Tuning a nanobody against a Nocardia DUF4286 protein

The target was a DUF4286 family protein from Nocardia, or possibly one domain of it. Its site comprised a helix, the loop that follows and the adjoining strand.

Target sequence: MAQRLLVFATPRAGAEEEYEKWYSEVHIPEMLEIPGVVSAEWHRLVRGGPDDESHLSVFVLAADAEATAVLGELRARSTDGRMTMSPAVDPTHTKITVYEAL

Starting nanobody: QWQLVESGGGLVQAGGSLRLSCTASGFTFSTYYMGWYRQTAGNEREWVAFISRNGRPQYADSVKGRFTISRDNAKNTVYLQMNSLKPEDTAVYYCAALRFFYDPSDTEGKEYWGQGTPVTVSS

The predicted pose of the binder on its target:
Amino acid sequence: MAQRLLVFATPRAGAEEEYEKWYSEVHIPEMLEIPGVVSAEWHRLVRGGPDDESHLSVFVLAADAEATAVLGELRARSTDGRMTMSPAVDPTHTKITVYEAL
Amino acid sequence: QWQLVESGGGLVQAGGSLRLSCTASGFTFSTYYMGWYRQTAGNEREWVAFISRNGRPQYADSVKGRFTISRDNAKNTVYLQMNSLKPEDTAVYYCAALRFFYDPSDTEGKEYWGQGTPVTVSS
Repeated sequence: MAQRLLVFATPRAGAEEEYEKWYSEVHIPEMLEIPGVVSAEWHRLVRGGPDDESHLSVFVLAADAEATAVLGELRARSTDGRMTMSPAVDPTHTKITVYEAL
Repeated sequence: QWQLVESGGGLVQAGGSLRLSCTASGFTFSTYYMGWYRQTAGNEREWVAFISRNGRPQYADSVKGRFTISRDNAKNTVYLQMNSLKPEDTAVYYCAALRFFYDPSDTEGKEYWGQGTPVTVSS
């Protein structure tokens, strides 16, 4: 059963263009290099309330991949610099969740 | 209980140099990205530089080639060497500790800010 990482995020105010450029051109490609990450789909919020985040990305994991292993690799790559982070990221408005099909 | 304390700001003539320091306590410094931001009156804080946990730097275009960020994890300290200073660099400089990866088991905060150190570059 394939798992998905869902990333809900709102960038820092005034940094939306920088965030979107970095996310699509740098971050998604780097995420796709992680073993077990198969594909990514990137979305803007079109309807929600004030507590909802403005952006959603969905990373589909391989059927034999575990989300905990992928998240562990993400953390390792963040530590050693293989992940390029952006100043447009607002850590207080970034949430990573894991879902699986029923 | 956490603290970020900036130092090294002051008055300097254009073309001069300053070295800012930011010393951290009360959290696990080595697991945070460190950054420098700056703010002029009436404006939002502007990003200046980031440094990853392993010392990989990034710079805003406006300071690239003139500023150098570095860190010493043994001293819980991040530095900003500012060379070839311009009047446009005049601002209050803030250090920040940022944790971009969310981990539900992690009880530490995601973001900490210093109180700032003023830098004035006269022409």

Residues are numbered sequentially along each chain, not by an antibody scheme. All structures and effects of sequence changes were computed rather than measured. Each mutant was compared with its parent, the best design up to that point.

1. Per the model, Y33N in CDR1 probably lowered affinity sharply. The tyrosine had hydrogen-bonded to the backbone of target S78 and rested against target M85. Asparagine was presumably too short to do both jobs, and the mutant could not be placed reliably.

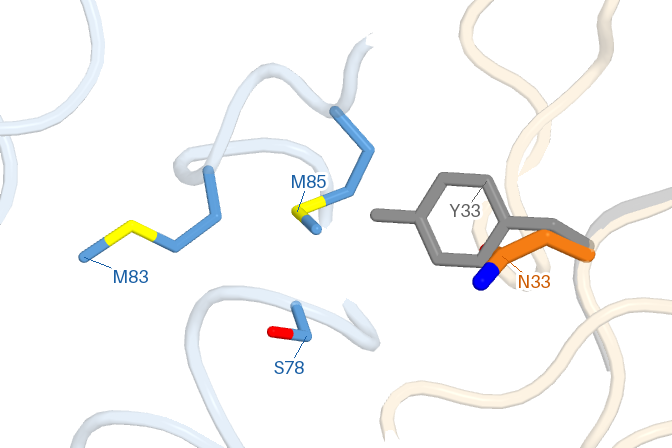
Y33N overlaid on the parent's pose, with the old side chain gray, the new one orange and target S78, M83 and M85 blue. In every panel, a dashed line is a polar contact in that particular model; the description keeps to bonds found in a majority of the models.

2. L98D in CDR3 pushed predicted binding steeply downward. Leucine had sat against target P91, whereas aspartate left the binding geometry uncertain. Burying a charge against a nonpolar proline ring was probably costly.

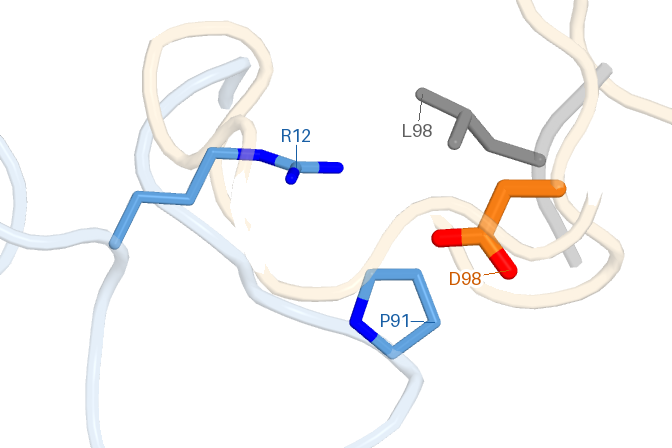
L98D overlaid on the parent's pose, with target R12 and P91.

3. The Y33H mutant, set against the parent, was a much weaker predicted binder. No dependable complex emerged, suggesting that a smaller, more polar ring could not replace tyrosine against target S78 and M85.

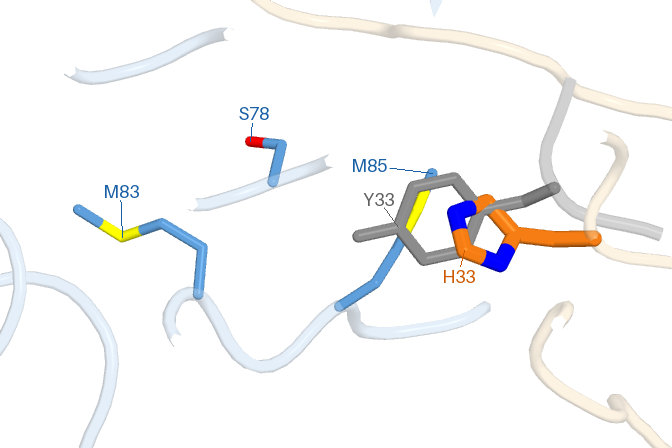
Y33H with target S78, M83 and M85.

4. With F50N in CDR2, the modelled association seemed to deteriorate badly. Phenylalanine had covered S86 and P87 in the target's loop. A small amide likely made a poor substitute for that broad nonpolar face, and the model found no convincing arrangement.

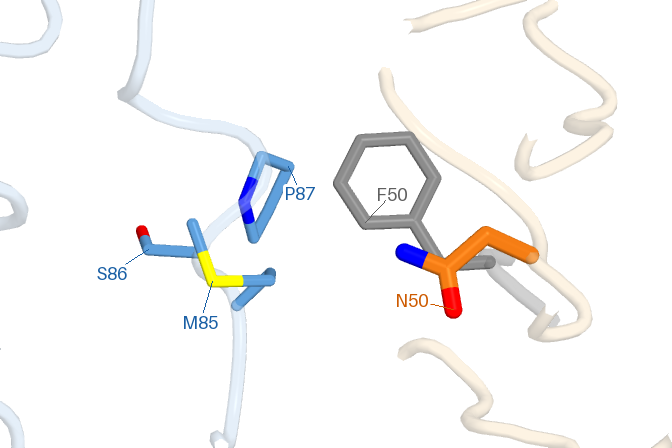
F50N with target M85, S86 and P87.

5. Per the model, D103Y in CDR3 probably lowered affinity. Aspartate had only grazed target R75, while tyrosine lay against it and binder D106 gained a salt bridge to it. Binder R56 traded packing against target G81 for a hydrogen bond to target T84. These apparent gains did not explain the decline.

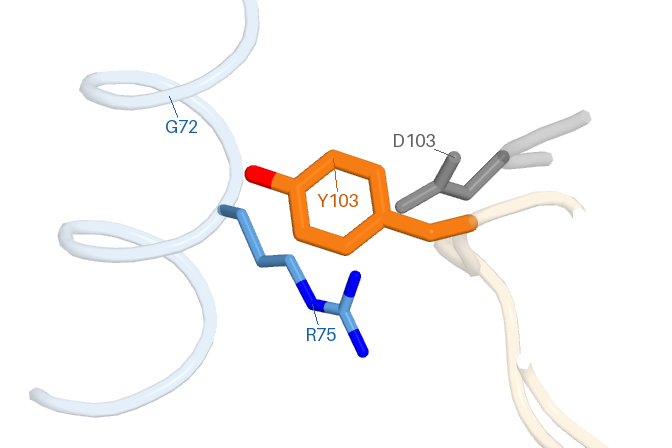
D103Y with target G72 and R75.

6. R99W in CDR3 drove predicted binding far downward. Arginine had merely brushed target P91, yet the mutant had no trustworthy placement. So faint a contact explained little, though the bulky indole may have disturbed the shape of CDR3.

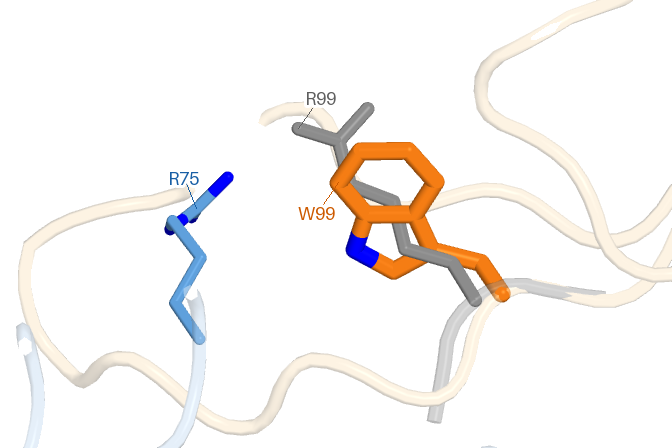
R99W with target R75.

7. The N54G mutant in CDR2 was a stronger predicted binder than its parent. Asparagine had touched target T79 and D80 and hydrogen-bonded to their backbones. Glycine instead bonded through its own backbone to that of T79, perhaps because its flexibility let the loop fit the end of the helix. This became the parent.

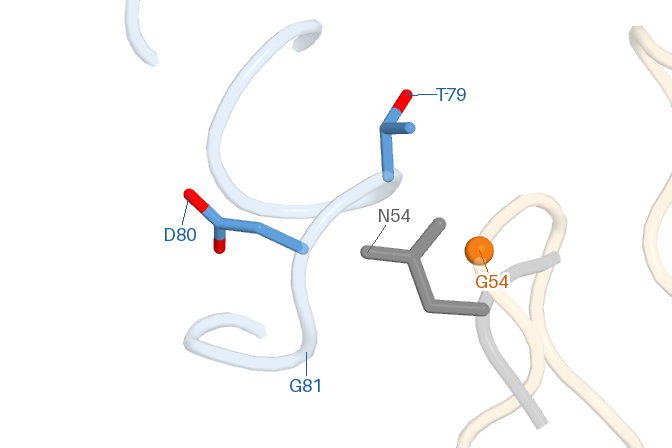
N54G with target T79, D80 and G81.

8. With K110L in CDR3, the modelled association seemed to hold. Leucine kept lysine's contacts with target P91 and T92 but lost its hydrogen bond to the backbone of target T94. Binder F101 gained contacts with target H27 and I96, possibly compensating. The replacement was not kept.

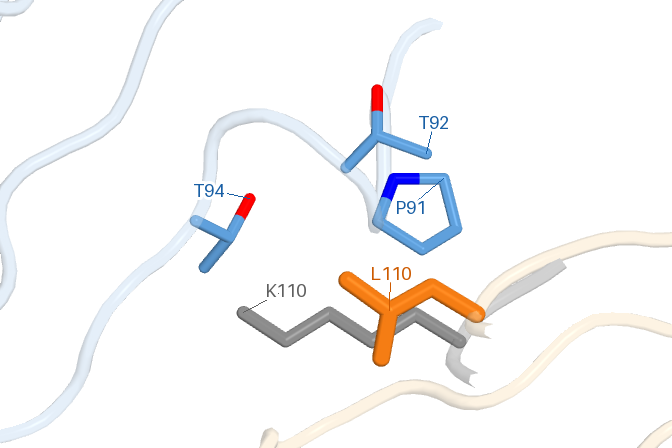
K110L with target P91, T92 and T94.

9. Per the model, R53G in CDR2 probably boosted affinity. Arginine's packing and hydrogen bond with target T79 gave way to a bond between the two backbones. Binder Y33 gained a hydrogen bond to the backbone of target M83, and binder Q58 settled against target M85. Shedding bulk may have allowed a closer fit, and R53G joined N54G in the parent.

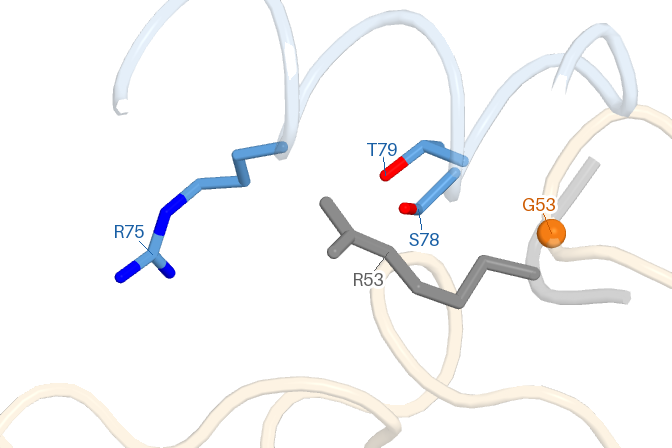
R53G with target R75, S78 and T79.

10. F50H sent predicted binding sharply downward. In this parent, phenylalanine spanned target M85, S86 and P87, but histidine only skimmed M85 and P87. The patch apparently called for a larger, more hydrophobic ring.

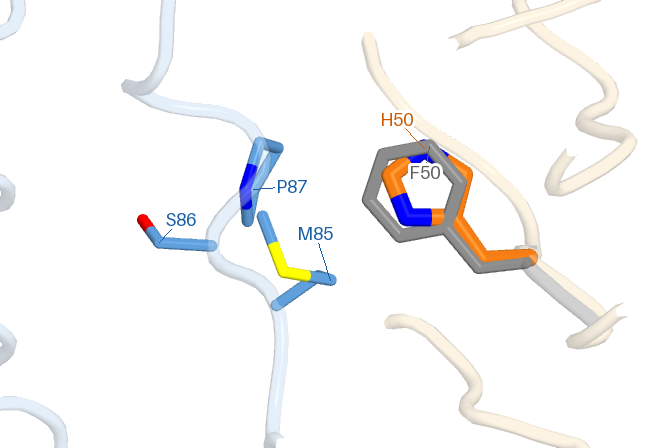
F50H with target M85, S86 and P87.

11. The F50S mutant, set against the parent, was a far weaker predicted binder. Serine made no lasting contact where phenylalanine had covered the target loop, and binder Q58 stopped packing against target M85. Binder F100 regained target P91, but that was apparently little compensation.

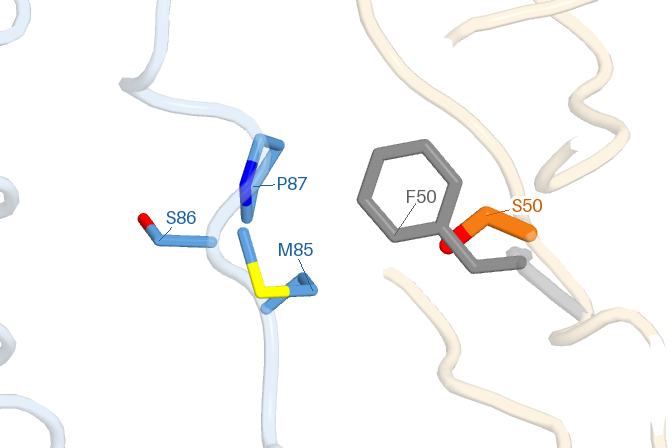
F50S with target M85, S86 and P87.

12. With S52R in CDR2, the modelled association seemed to deteriorate greatly. Serine had hydrogen-bonded to the backbone of target T79, while arginine reached target G81 and the M83 backbone. Despite added CDR3 contacts, binder Y33 lost its bond to target M83, binder G53 its bond to target T79, and binder F50 its contact with target S86. The long side chain probably crowded its neighbours.

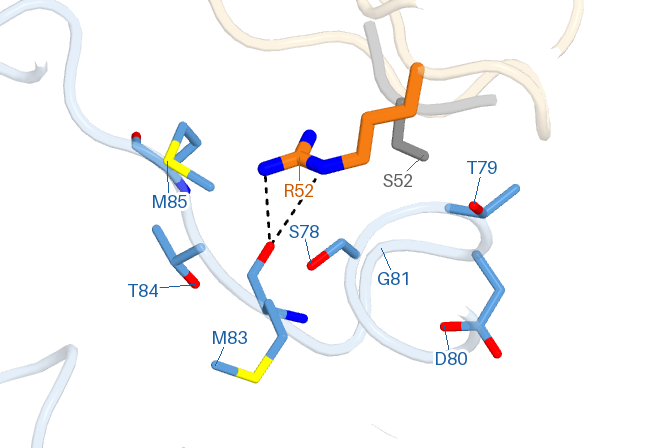
S52R with target S78 through G81 and M83 through M85.

13. Per the model, F50M probably reduced affinity. Methionine retained target M85 and P87 but lost S86. Binder Q58 again lost its packing on target M85, while binder F100 regained target P91. The setback was milder than with the polar replacements, suggesting that hydrophobicity supplied part of what phenylalanine offered.

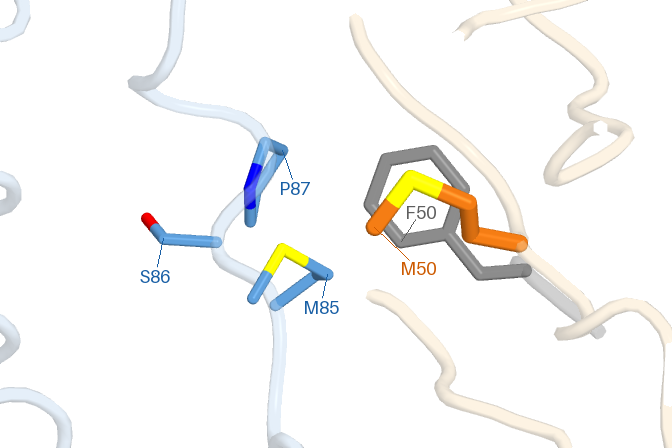
F50M with target M85, S86 and P87.

14. F101P in CDR3 pushed predicted binding upward. Phenylalanine had touched target H27, L74 and I96, whereas proline met target T94. Binder F100 gained target P91 and T94, and binder Y102 gained target L74, although binder G53 lost its backbone bond to target T79. Proline may have shaped the loop to present its aromatic neighbours better. It was carried forward.

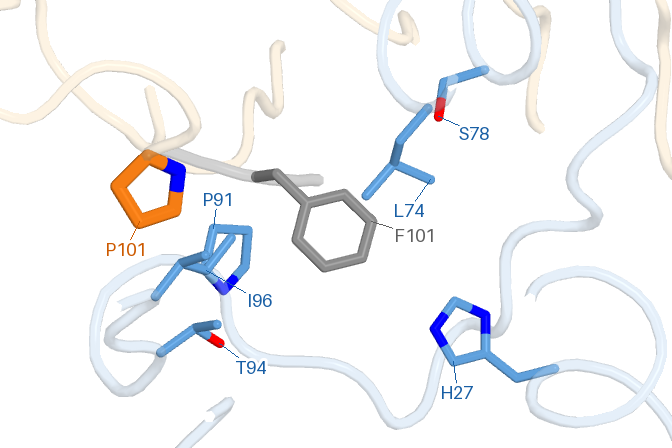
F101P with target H27, L74, S78, P91, T94 and I96.

15. The S52Q mutant was a weaker predicted binder than this parent. Like arginine, glutamine exchanged serine's bond to target T79 for contact with target G81 and a bond to the M83 backbone. Binder D106 gained a salt bridge to target R75, but binder Q58 and F100 lost packing on target M85 and P91, respectively. Extra length again seemed unwelcome.

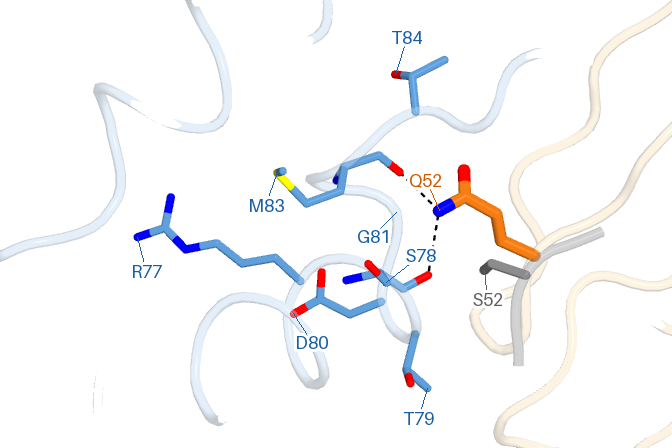
S52Q with target R77 through G81, M83 and T84.

16. With Y102S in CDR3, the modelled association seemed to weaken. Serine still touched target L74 and R75 but lacked tyrosine's contact with target I96 and hydrogen bond to target S78. Other CDR3 residues picked up target L71, K95 and I96, while binder K110 and E111 lost their packing in the target's P91–T92 stretch. The ring may have anchored the loop.

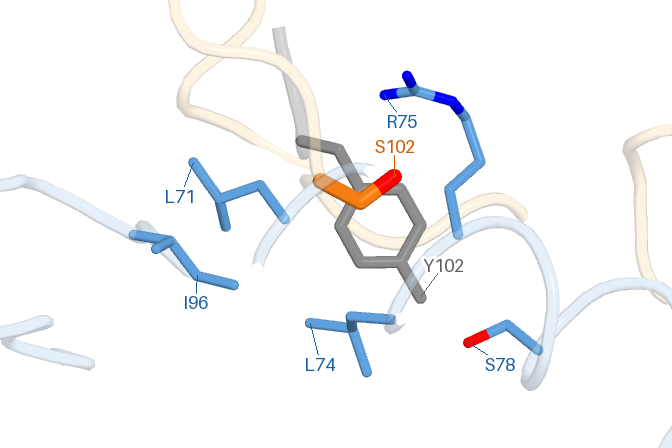
Y102S with target L71, L74, R75, S78 and I96.

17. Per the model, E111L in CDR3 probably did not alter affinity. Leucine kept contact with target T92, giving up a salt bridge to target R12 but also removing a like charge near target D90. Those effects may have cancelled, as may shifts elsewhere: binder G53 regained its bond to target T79 and binder Y102 leaned on target S78, while binder L98 left target P91. The parent was retained.

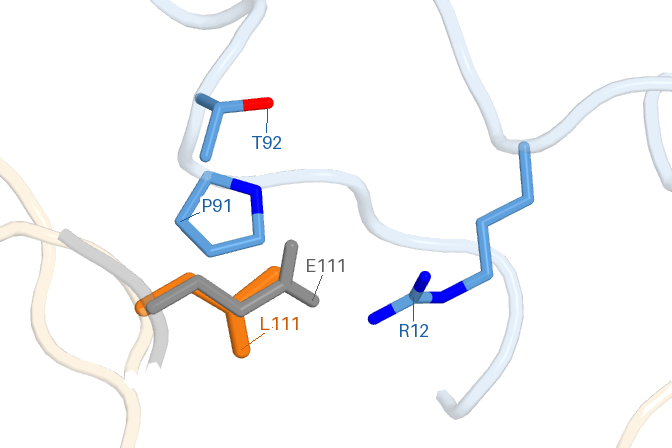
E111L with target R12, P91 and T92.

The best design combined R53G, N54G and F101P. It was predicted to bind far better than the starting nanobody, with a confidently modelled interface.

Final sequence: QWQLVESGGGLVQAGGSLRLSCTASGFTFSTYYMGWYRQTAGNEREWVAFISGGGRPQYADSVKGRFTISRDNAKNTVYLQMNSLKPEDTAVYYCAALRFPYDPSDTEGKEYWGQGTPVTVSS

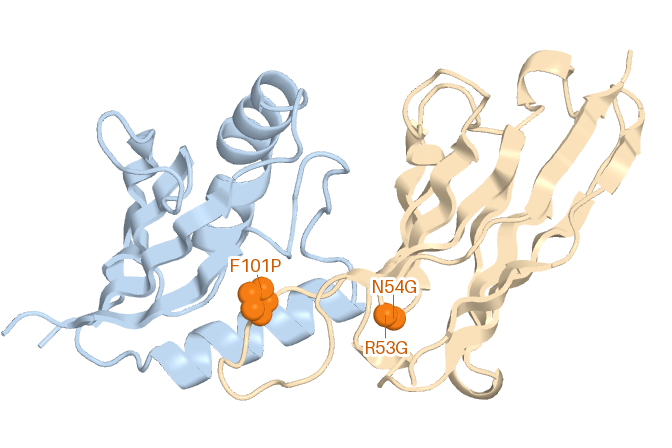
The final complex, with the target pale blue, the binder pale orange and the replacements R53G, N54G and F101P as orange spheres.

For this target, the predictions favored aromatic side chains at three tested binder positions: Y33 against target S78 and M85, F50 across target M85 to P87, and Y102 against target L74, R75 and I96. Leucine at binder position 98 suited target P91 far better than aspartate did. Binder W47, R56, Q58 and F100 also lined the interface, but were never varied.

Around those contacts, the predictions favored compact residues: serine at binder position 52 and glycines at 53 and 54, near target T79, and proline at 101, beside target T94. Binder positions 110 and 111 each tolerated leucine without benefit. The replacements to avoid were smaller or more polar residues at the aromatic anchors, a negative charge at 98, long side chains at 52, tryptophan at 99 and tyrosine at 103.